The target is a bacterial toxin of the BrnT family, and the sequence used here may be just one domain of it. The site is a stretch of largely hydrophobic β-strands, bordered by acidic residues, loops and a C-terminal helix.

Target sequence: MPLTFEWDANKARTNLAKHGIGFEEASTVFGDNLSLTILDPLHSEMEDRFVTIGTSHRGKLLVVVHTERGENMRIISARPARRREQKSYEEKTSEIQ

Starting nanobody (VHH): EVQLVESGGGLVQPGGSLRLSCAASGFNSSRYAMSWVRQAPGKGLEWIGEIVGGRLTKYNPSLKSLVTISRDNSKNTLYLQMNSLRAEDTATYYCTADPLNSWPSRFDFDYWGQGTTVTVSS

The two are predicted to dock like this:
């Protein structure tokens, strides 16, 4: 079953202005089978949030904050990965190969 | 306490299919990544894939076309569907869980089941 996505339109707009990353592109990170996911340490008690680092369809390494909303994946924020995060991704994904 | 119990292993002919189950208890599965790992006789561990939450699945690229991982949250059960089985798929299959508190390593999981053995032979 393919993933389906949702997001707040205003948040998508401000995220693009702030980080240069549109949520449509951010959603493509979930097609990266080498992506890494952890629980967001800043999540609220009312919902669990996840952080996924992975490569978008444009070849950019992104950090995407998301949660589950029914059958949808809700995208909350997205930004380019920092140098330290990129190194972690490269180190962890090399374990498959 | 976290417990993982695999089932569904056995003897299957080449070309056949098999579904493994992993009954999980003692934790909130929505806060864990659950994975399948296998070890063929005399070989090292091979990561098959994982599921985070209800639907976010990730697969070893070399196995992606042969396997499907799913989860039934109402039963707290993880599944591994395997199709078109070959002799090289003979292995002990393990269910694993990780609490998602740091970027994961593929074989350093906090919790492991005891394993279920699959033998693919004519």

All structures and effects on binding described here are computed rather than measured. Numbering runs sequentially along each chain and follows no antibody scheme.

The nanobody meets the target mostly through CDR2 and CDR3. Each mutant is built on and compared with the current lead, initially the starting sequence. Substituted residues always belong to the binder.

S30A+G53T+S105T changes a small residue in each CDR. S30 grazes target F50, G53 target E68, and S105 target K92 and E95. The mutant ranks lower. T53 rests on target F50 and hydrogen-bonds to E68, but binder V52 loses F50 and binder R55 loses its bond to the backbone of target P2. The threonine may gain its contacts at its neighbours' expense.

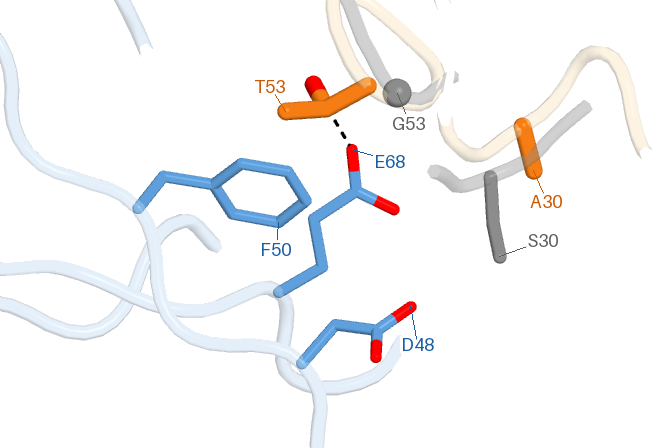
G53T and S30A near target D48, F50 and E68, with old side chains in gray, new ones in orange and target residues in blue. Only one of the repeated predictions is pictured each time, with dashes for its possible hydrogen bonds; the text counts only contacts that most of the models share.

L100V+S105H alters CDR3. L100 lies against target I38, L39 and F50 and makes a backbone-to-backbone hydrogen bond with L39, while S105 is peripheral. The modelled interface deteriorates sharply. No reliable pose emerges, so there are no new contacts to read. Valine may be too short for the hydrophobic patch, though the histidine could also be responsible.

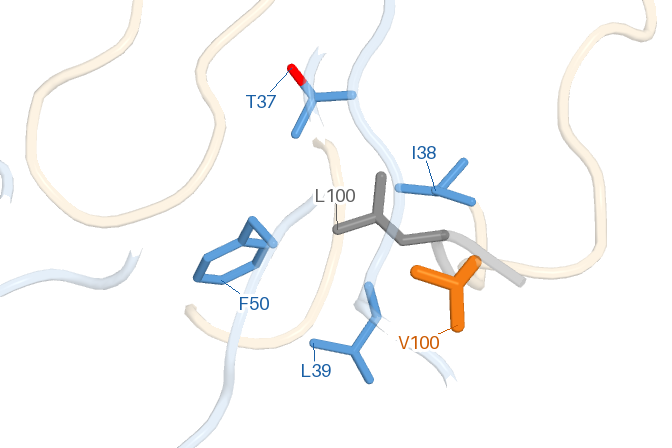
L100V laid onto the earlier pose, with target T37, I38, L39 and F50.

In R31H+W103Q, the original arginine forms a salt bridge with target D48, and the tryptophan covers target L36, T37, I38 and I53. This pair is predicted to be very harmful, and the binder cannot be placed with confidence. Losing a full positive charge and a broad nonpolar ring together is a plausible cause.

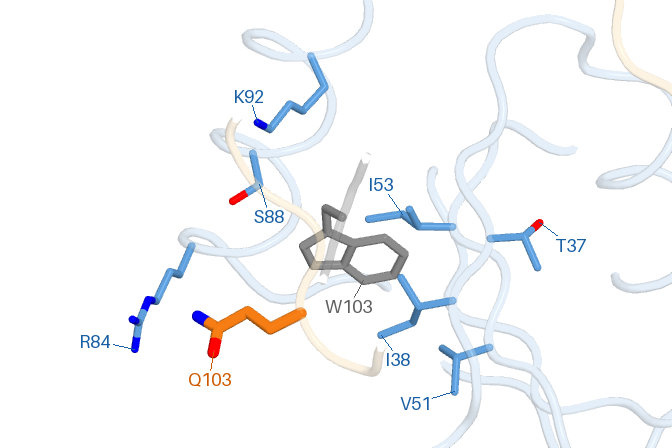
W103Q superimposed on the earlier pose, with target T37, I38, V51 and I53.

K58Q+S102Y+R106W spans two loops. K58 touches target N33 and hydrogen-bonds to S35 and T37, S102 brushes target I38, and R106 leans on target I96 while its backbone bonds to E95. By the score, the mutant is far inferior. Its pose is too uncertain to show whether lost lysine bonds or added aromatic bulk matter more.

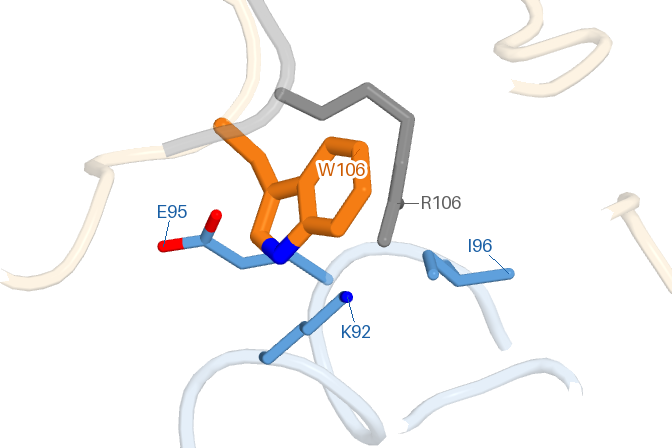
R106W beside target K92, E95 and I96.

G53H+G54N+L100Y replaces the leucine on the hydrophobic patch and both glycines near target E68, to which G54 bonds through its backbone. The combination is expected to hurt. Y100 keeps the leucine's contacts and H53 engages target F50 and E68, but N54 loses the backbone bond and binder P104 leaves target L36. Both larger residues tried at 53 occur in poorer mutants, hinting that the loop prefers glycine there.

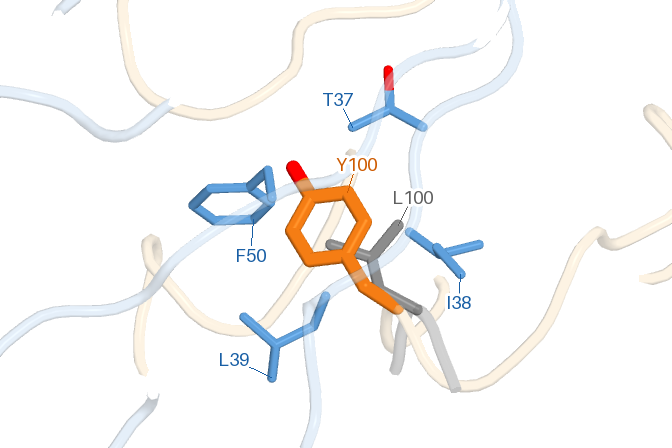
L100Y against target T37, I38, L39 and F50.

Y59K+R106Y involves two residues that hydrogen-bond through their backbones, Y59 to target N33 and R106 to target E95. The ranking is essentially unchanged, and the current lead stays. Both bonds survive, as main-chain bonds often do, and Y106 still reaches target I96. Gains and losses elsewhere appear to cancel.

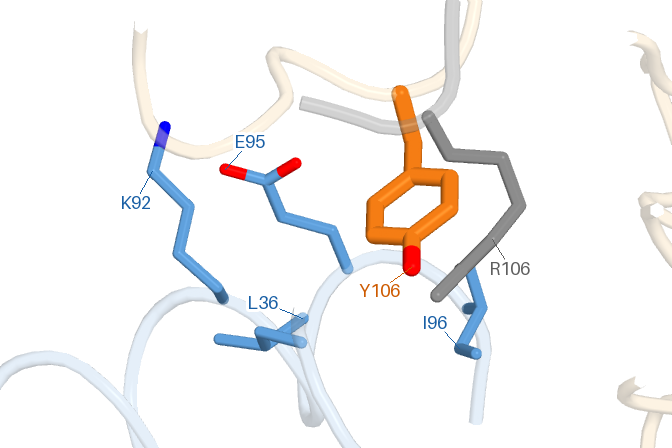
R106Y with target L36, K92, E95 and I96.

S30R+G54L+P104R replaces the serine near target F50, the glycine bonded to target E68 and the proline resting on target L36. The modelled interface improves, and this becomes the current lead. R30 forms a salt bridge with target E68, L54 keeps the backbone bond, and binder W103 adds target V51. R104 only skims target L36 and K92. The new charge pair is the most obvious explanation, although it is not tested alone.

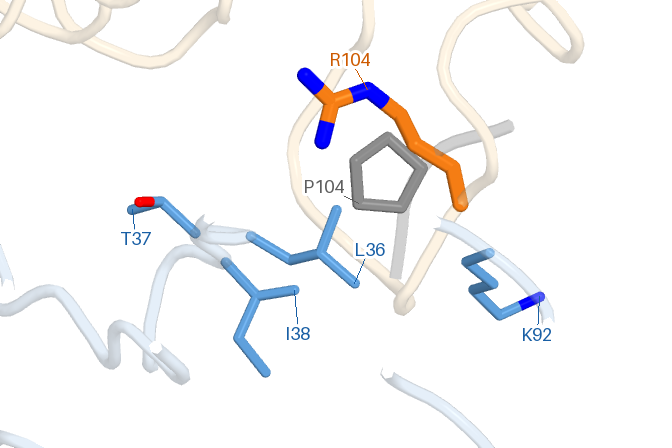
P104R near target L36, T37, I38 and K92.

D98A+F107L changes the two ends of CDR3, where D98 has no lasting target contact and F107 touches target E95. The mutant is superior by the score, so both substitutions are carried forward. Neither new residue holds on to the target. Elsewhere, binder R30 gains a salt bridge to target D48, L56 meets target T37, and S105 bonds to the backbone of target K92, while some other contacts disappear. An indirect effect on loop shape seems possible.

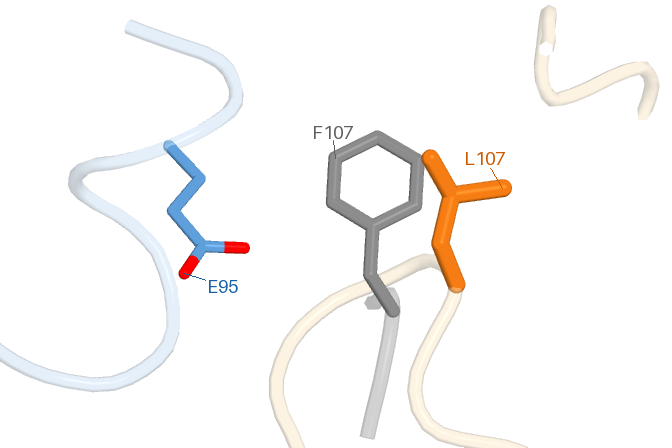
F107L next to target E95.

R31Y+L100N+R106N exchanges the arginine on target L39 and D48, the leucine on target I38 and L39, and the arginine now linking target N33 and I96. It ranks much lower. Y31 keeps L39 but has no salt bridge, N100 keeps its backbone bond but loses its packing against L39, and N106 retains only I96. Lost charge pairing and a polar amide on a greasy patch could both contribute.

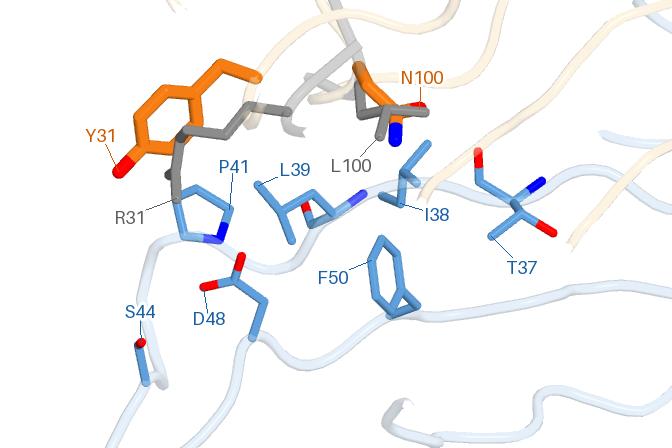
L100N and R31Y with target I38, L39, D48 and F50.

S102N+R104Q+S105E concerns lightly engaged CDR3 positions: S102 is near target I38, R104 is near target L36 and K92, and S105 bonds to the K92 backbone. These substitutions are expected to hurt badly. Q104 gains a backbone bond to K92, but E105 loses the serine's bond, and binder K58 loses its bonds to target T37 and the S35 backbone. The disturbance therefore seems to spread as far as CDR2.

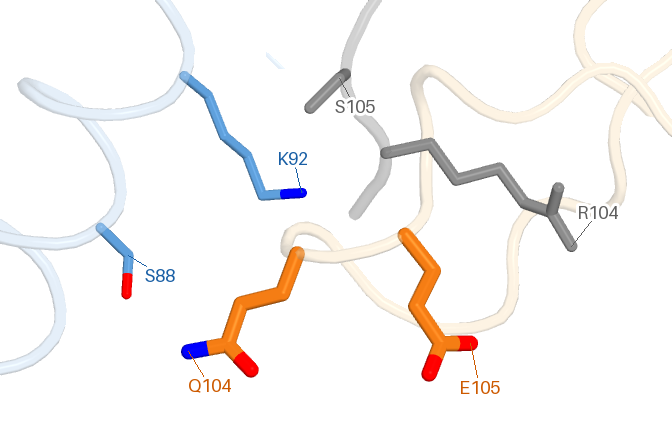
S105E and R104Q near target S88 and K92, with the old binder laid onto the new pose.

R31I+L100F+W103N replaces the arginine paired with target D48, the leucine bonded to target L39, and the tryptophan spanning target L36, I38, I53 and E85. The predicted effect is severely harmful. I31 has no salt bridge, F100 covers the patch without the backbone bond, and N103 merely grazes target K92. A small amide probably cannot replace the surface that tryptophan buries.

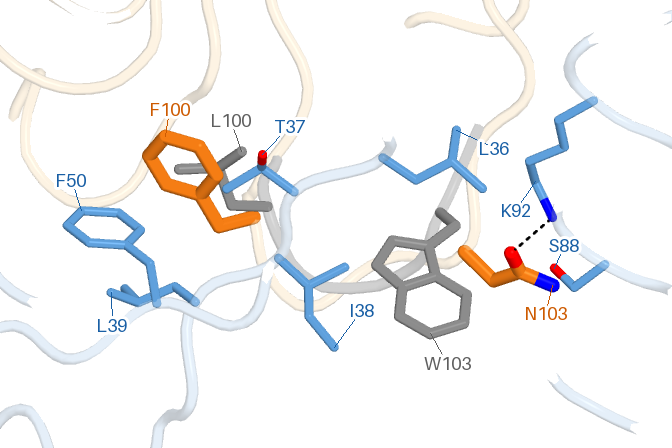
L100F and W103N with target L36, I38, L39, F50 and K92.

In A33R+N101D+S102T, the alanine has no persistent target contact, and the other two residues only brush target I38. This mutant ranks higher and becomes the current lead. The new residues are no more engaged than the old ones, and binder K58 loses its bond to target T37. The contacts do not explain the gain.

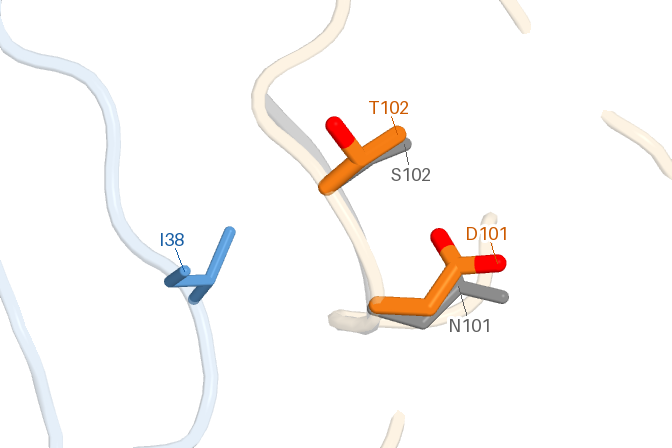
N101D and S102T beside target I38.

K58L+L100K swaps residue types between two sites. K58 bonds to the backbone and side chain of target S35, and L100 sits on target I38, L39 and F50. The result is far inferior by the score. L58 makes only glancing contacts, while K100 keeps its backbone bond but lies against I38 alone. Each seems mismatched, since leucine has no side-chain donor for the polar loop and lysine brings charge to the nonpolar patch.

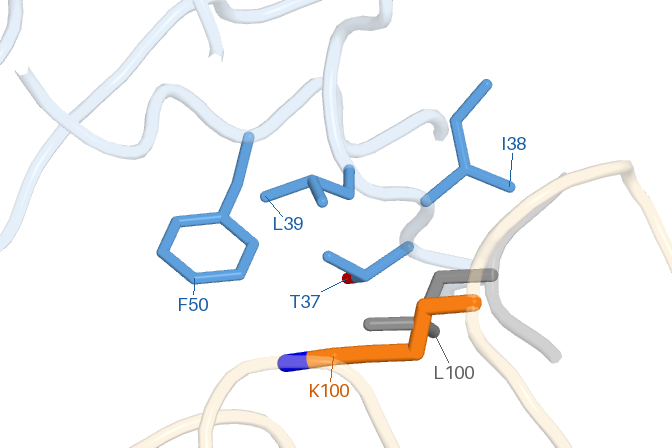
L100K with target T37, I38, L39 and F50.

L54G+T102S restores two starting residues. L54 touches target E68 and bonds to it through the backbone, and T102 lightly meets target I38. The reversal is predicted to be harmless but offers no gain, so the current lead is kept. G54 makes the same bond, and S102 stays marginal. This suggests that the earlier improvements owed more to the substitutions accompanying G54L and S102T.

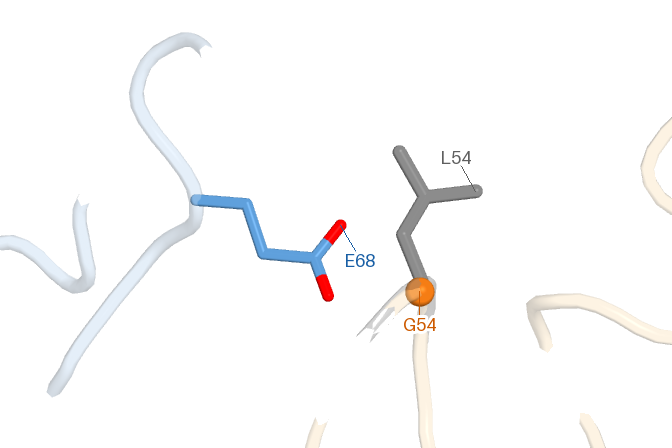
L54G next to target E68.

R55K+L56F+R106A changes the arginine bonded to the backbone of target E71, the leucine nestled among target F30, T37 and M73, and the arginine on target N33 and I96. It ranks about level and is not carried forward. K55 forms a salt bridge with E71, F56 keeps F30 and M73, and A106 still touches I96. Preserving charge at 55 and hydrophobicity at 56 may be enough.

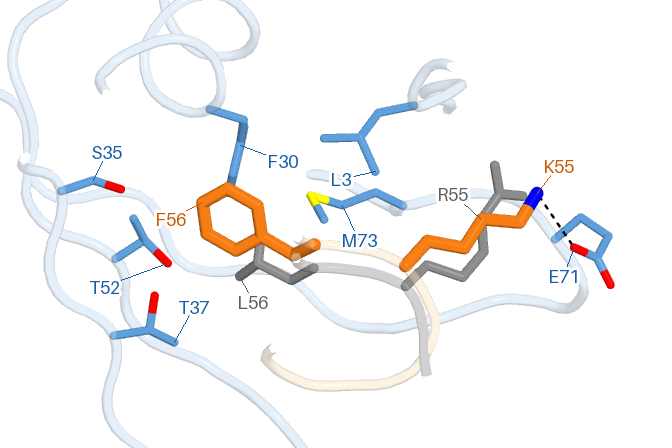
L56F and R55K with target F30, T37, E71 and M73.

L54K+L56F+K58Y stays within CDR2, at the residues facing target E68, the F30 and M73 patch, and S35, respectively. Here the modelled interface deteriorates greatly. K54 keeps the leucine's contacts, but F56 shifts from target F30 toward F50, H66 and E68, and Y58 makes none of the lysine's hydrogen bonds. Because L56F was tolerated in the previous mutant, K58Y is the main suspect.

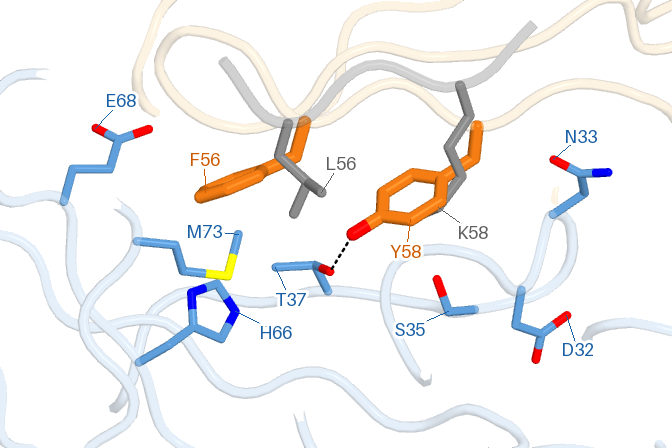
L56F and K58Y with target N33, S35, T37, H66, E68 and M73.

R55G+T57P+D101G replaces the arginine on target E71, a threonine with no stable target contact, and the aspartate near target I38. The set is expected to hurt substantially. G55 loses E71, all three new residues touch the target only faintly, and binder V52 and L56 lose their hold on target F50 and on F30 and T37, respectively. Glycine loosens a backbone and proline restricts it, so CDR2 may be reshaped.

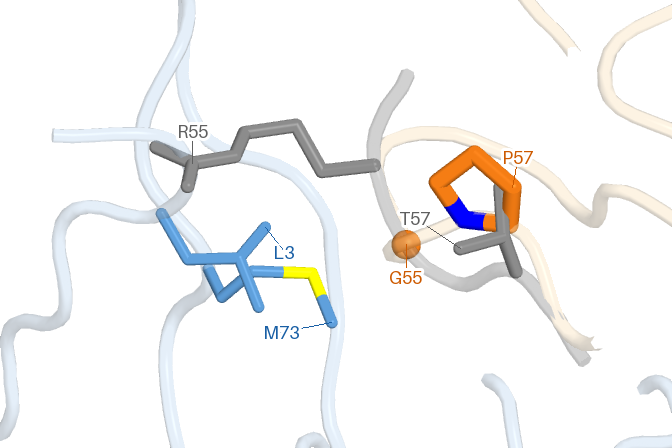
R55G and T57P near target L3 and M73, with the old binder laid onto the new pose.

The best design overall is S30R+A33R+G54L+D98A+N101D+S102T+P104R+F107L. It ranks far higher than the starting nanobody, and its interface is predicted with confidence.

Final sequence: EVQLVESGGGLVQPGGSLRLSCAASGFNSRRYRMSWVRQAPGKGLEWIGEIVGLRLTKYNPSLKSLVTISRDNSKNTLYLQMNSLRAEDTATYYCTAAPLDTWRSRLDFDYWGQGTTVTVSS

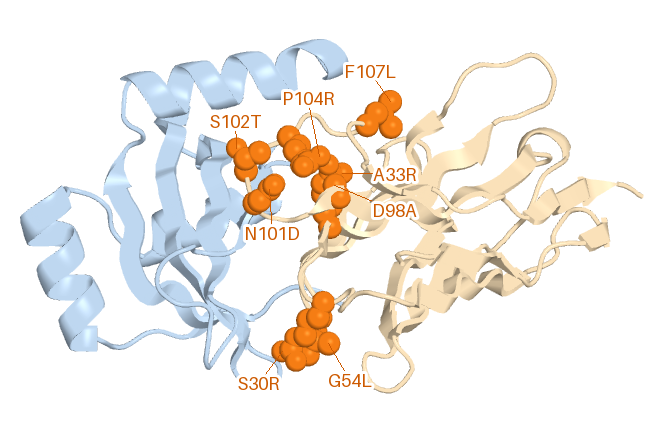
The final complex, with the target in pale blue, the binder in pale orange and side chains that differ from the start as orange spheres.

The predictions favor a binder that covers the target's strands with hydrophobic side chains. That means leucine at 100 on target I38, L39 and F50, with its backbone bond to L39, and tryptophan at 103 over target L36, I38 and I53. Binder V52 and a hydrophobic residue at 56 extend the cover across target T37, F30 and M73. Around this centre, they favor lysine at 58 bonding to target S35, and positive residues at 30, 31 and 55 facing target E68, D48 and E71. Binder positions 54, 59, 102 and 106 accept at least some alternatives, and gains can come from residues with little direct contact.

Since every mutant combines substitutions, these preferences remain inferences. With that caveat, the predictions argue against replacing binder R31, K58, L100 or W103, enlarging G53 or S105, or introducing glycine and proline on either side of L56.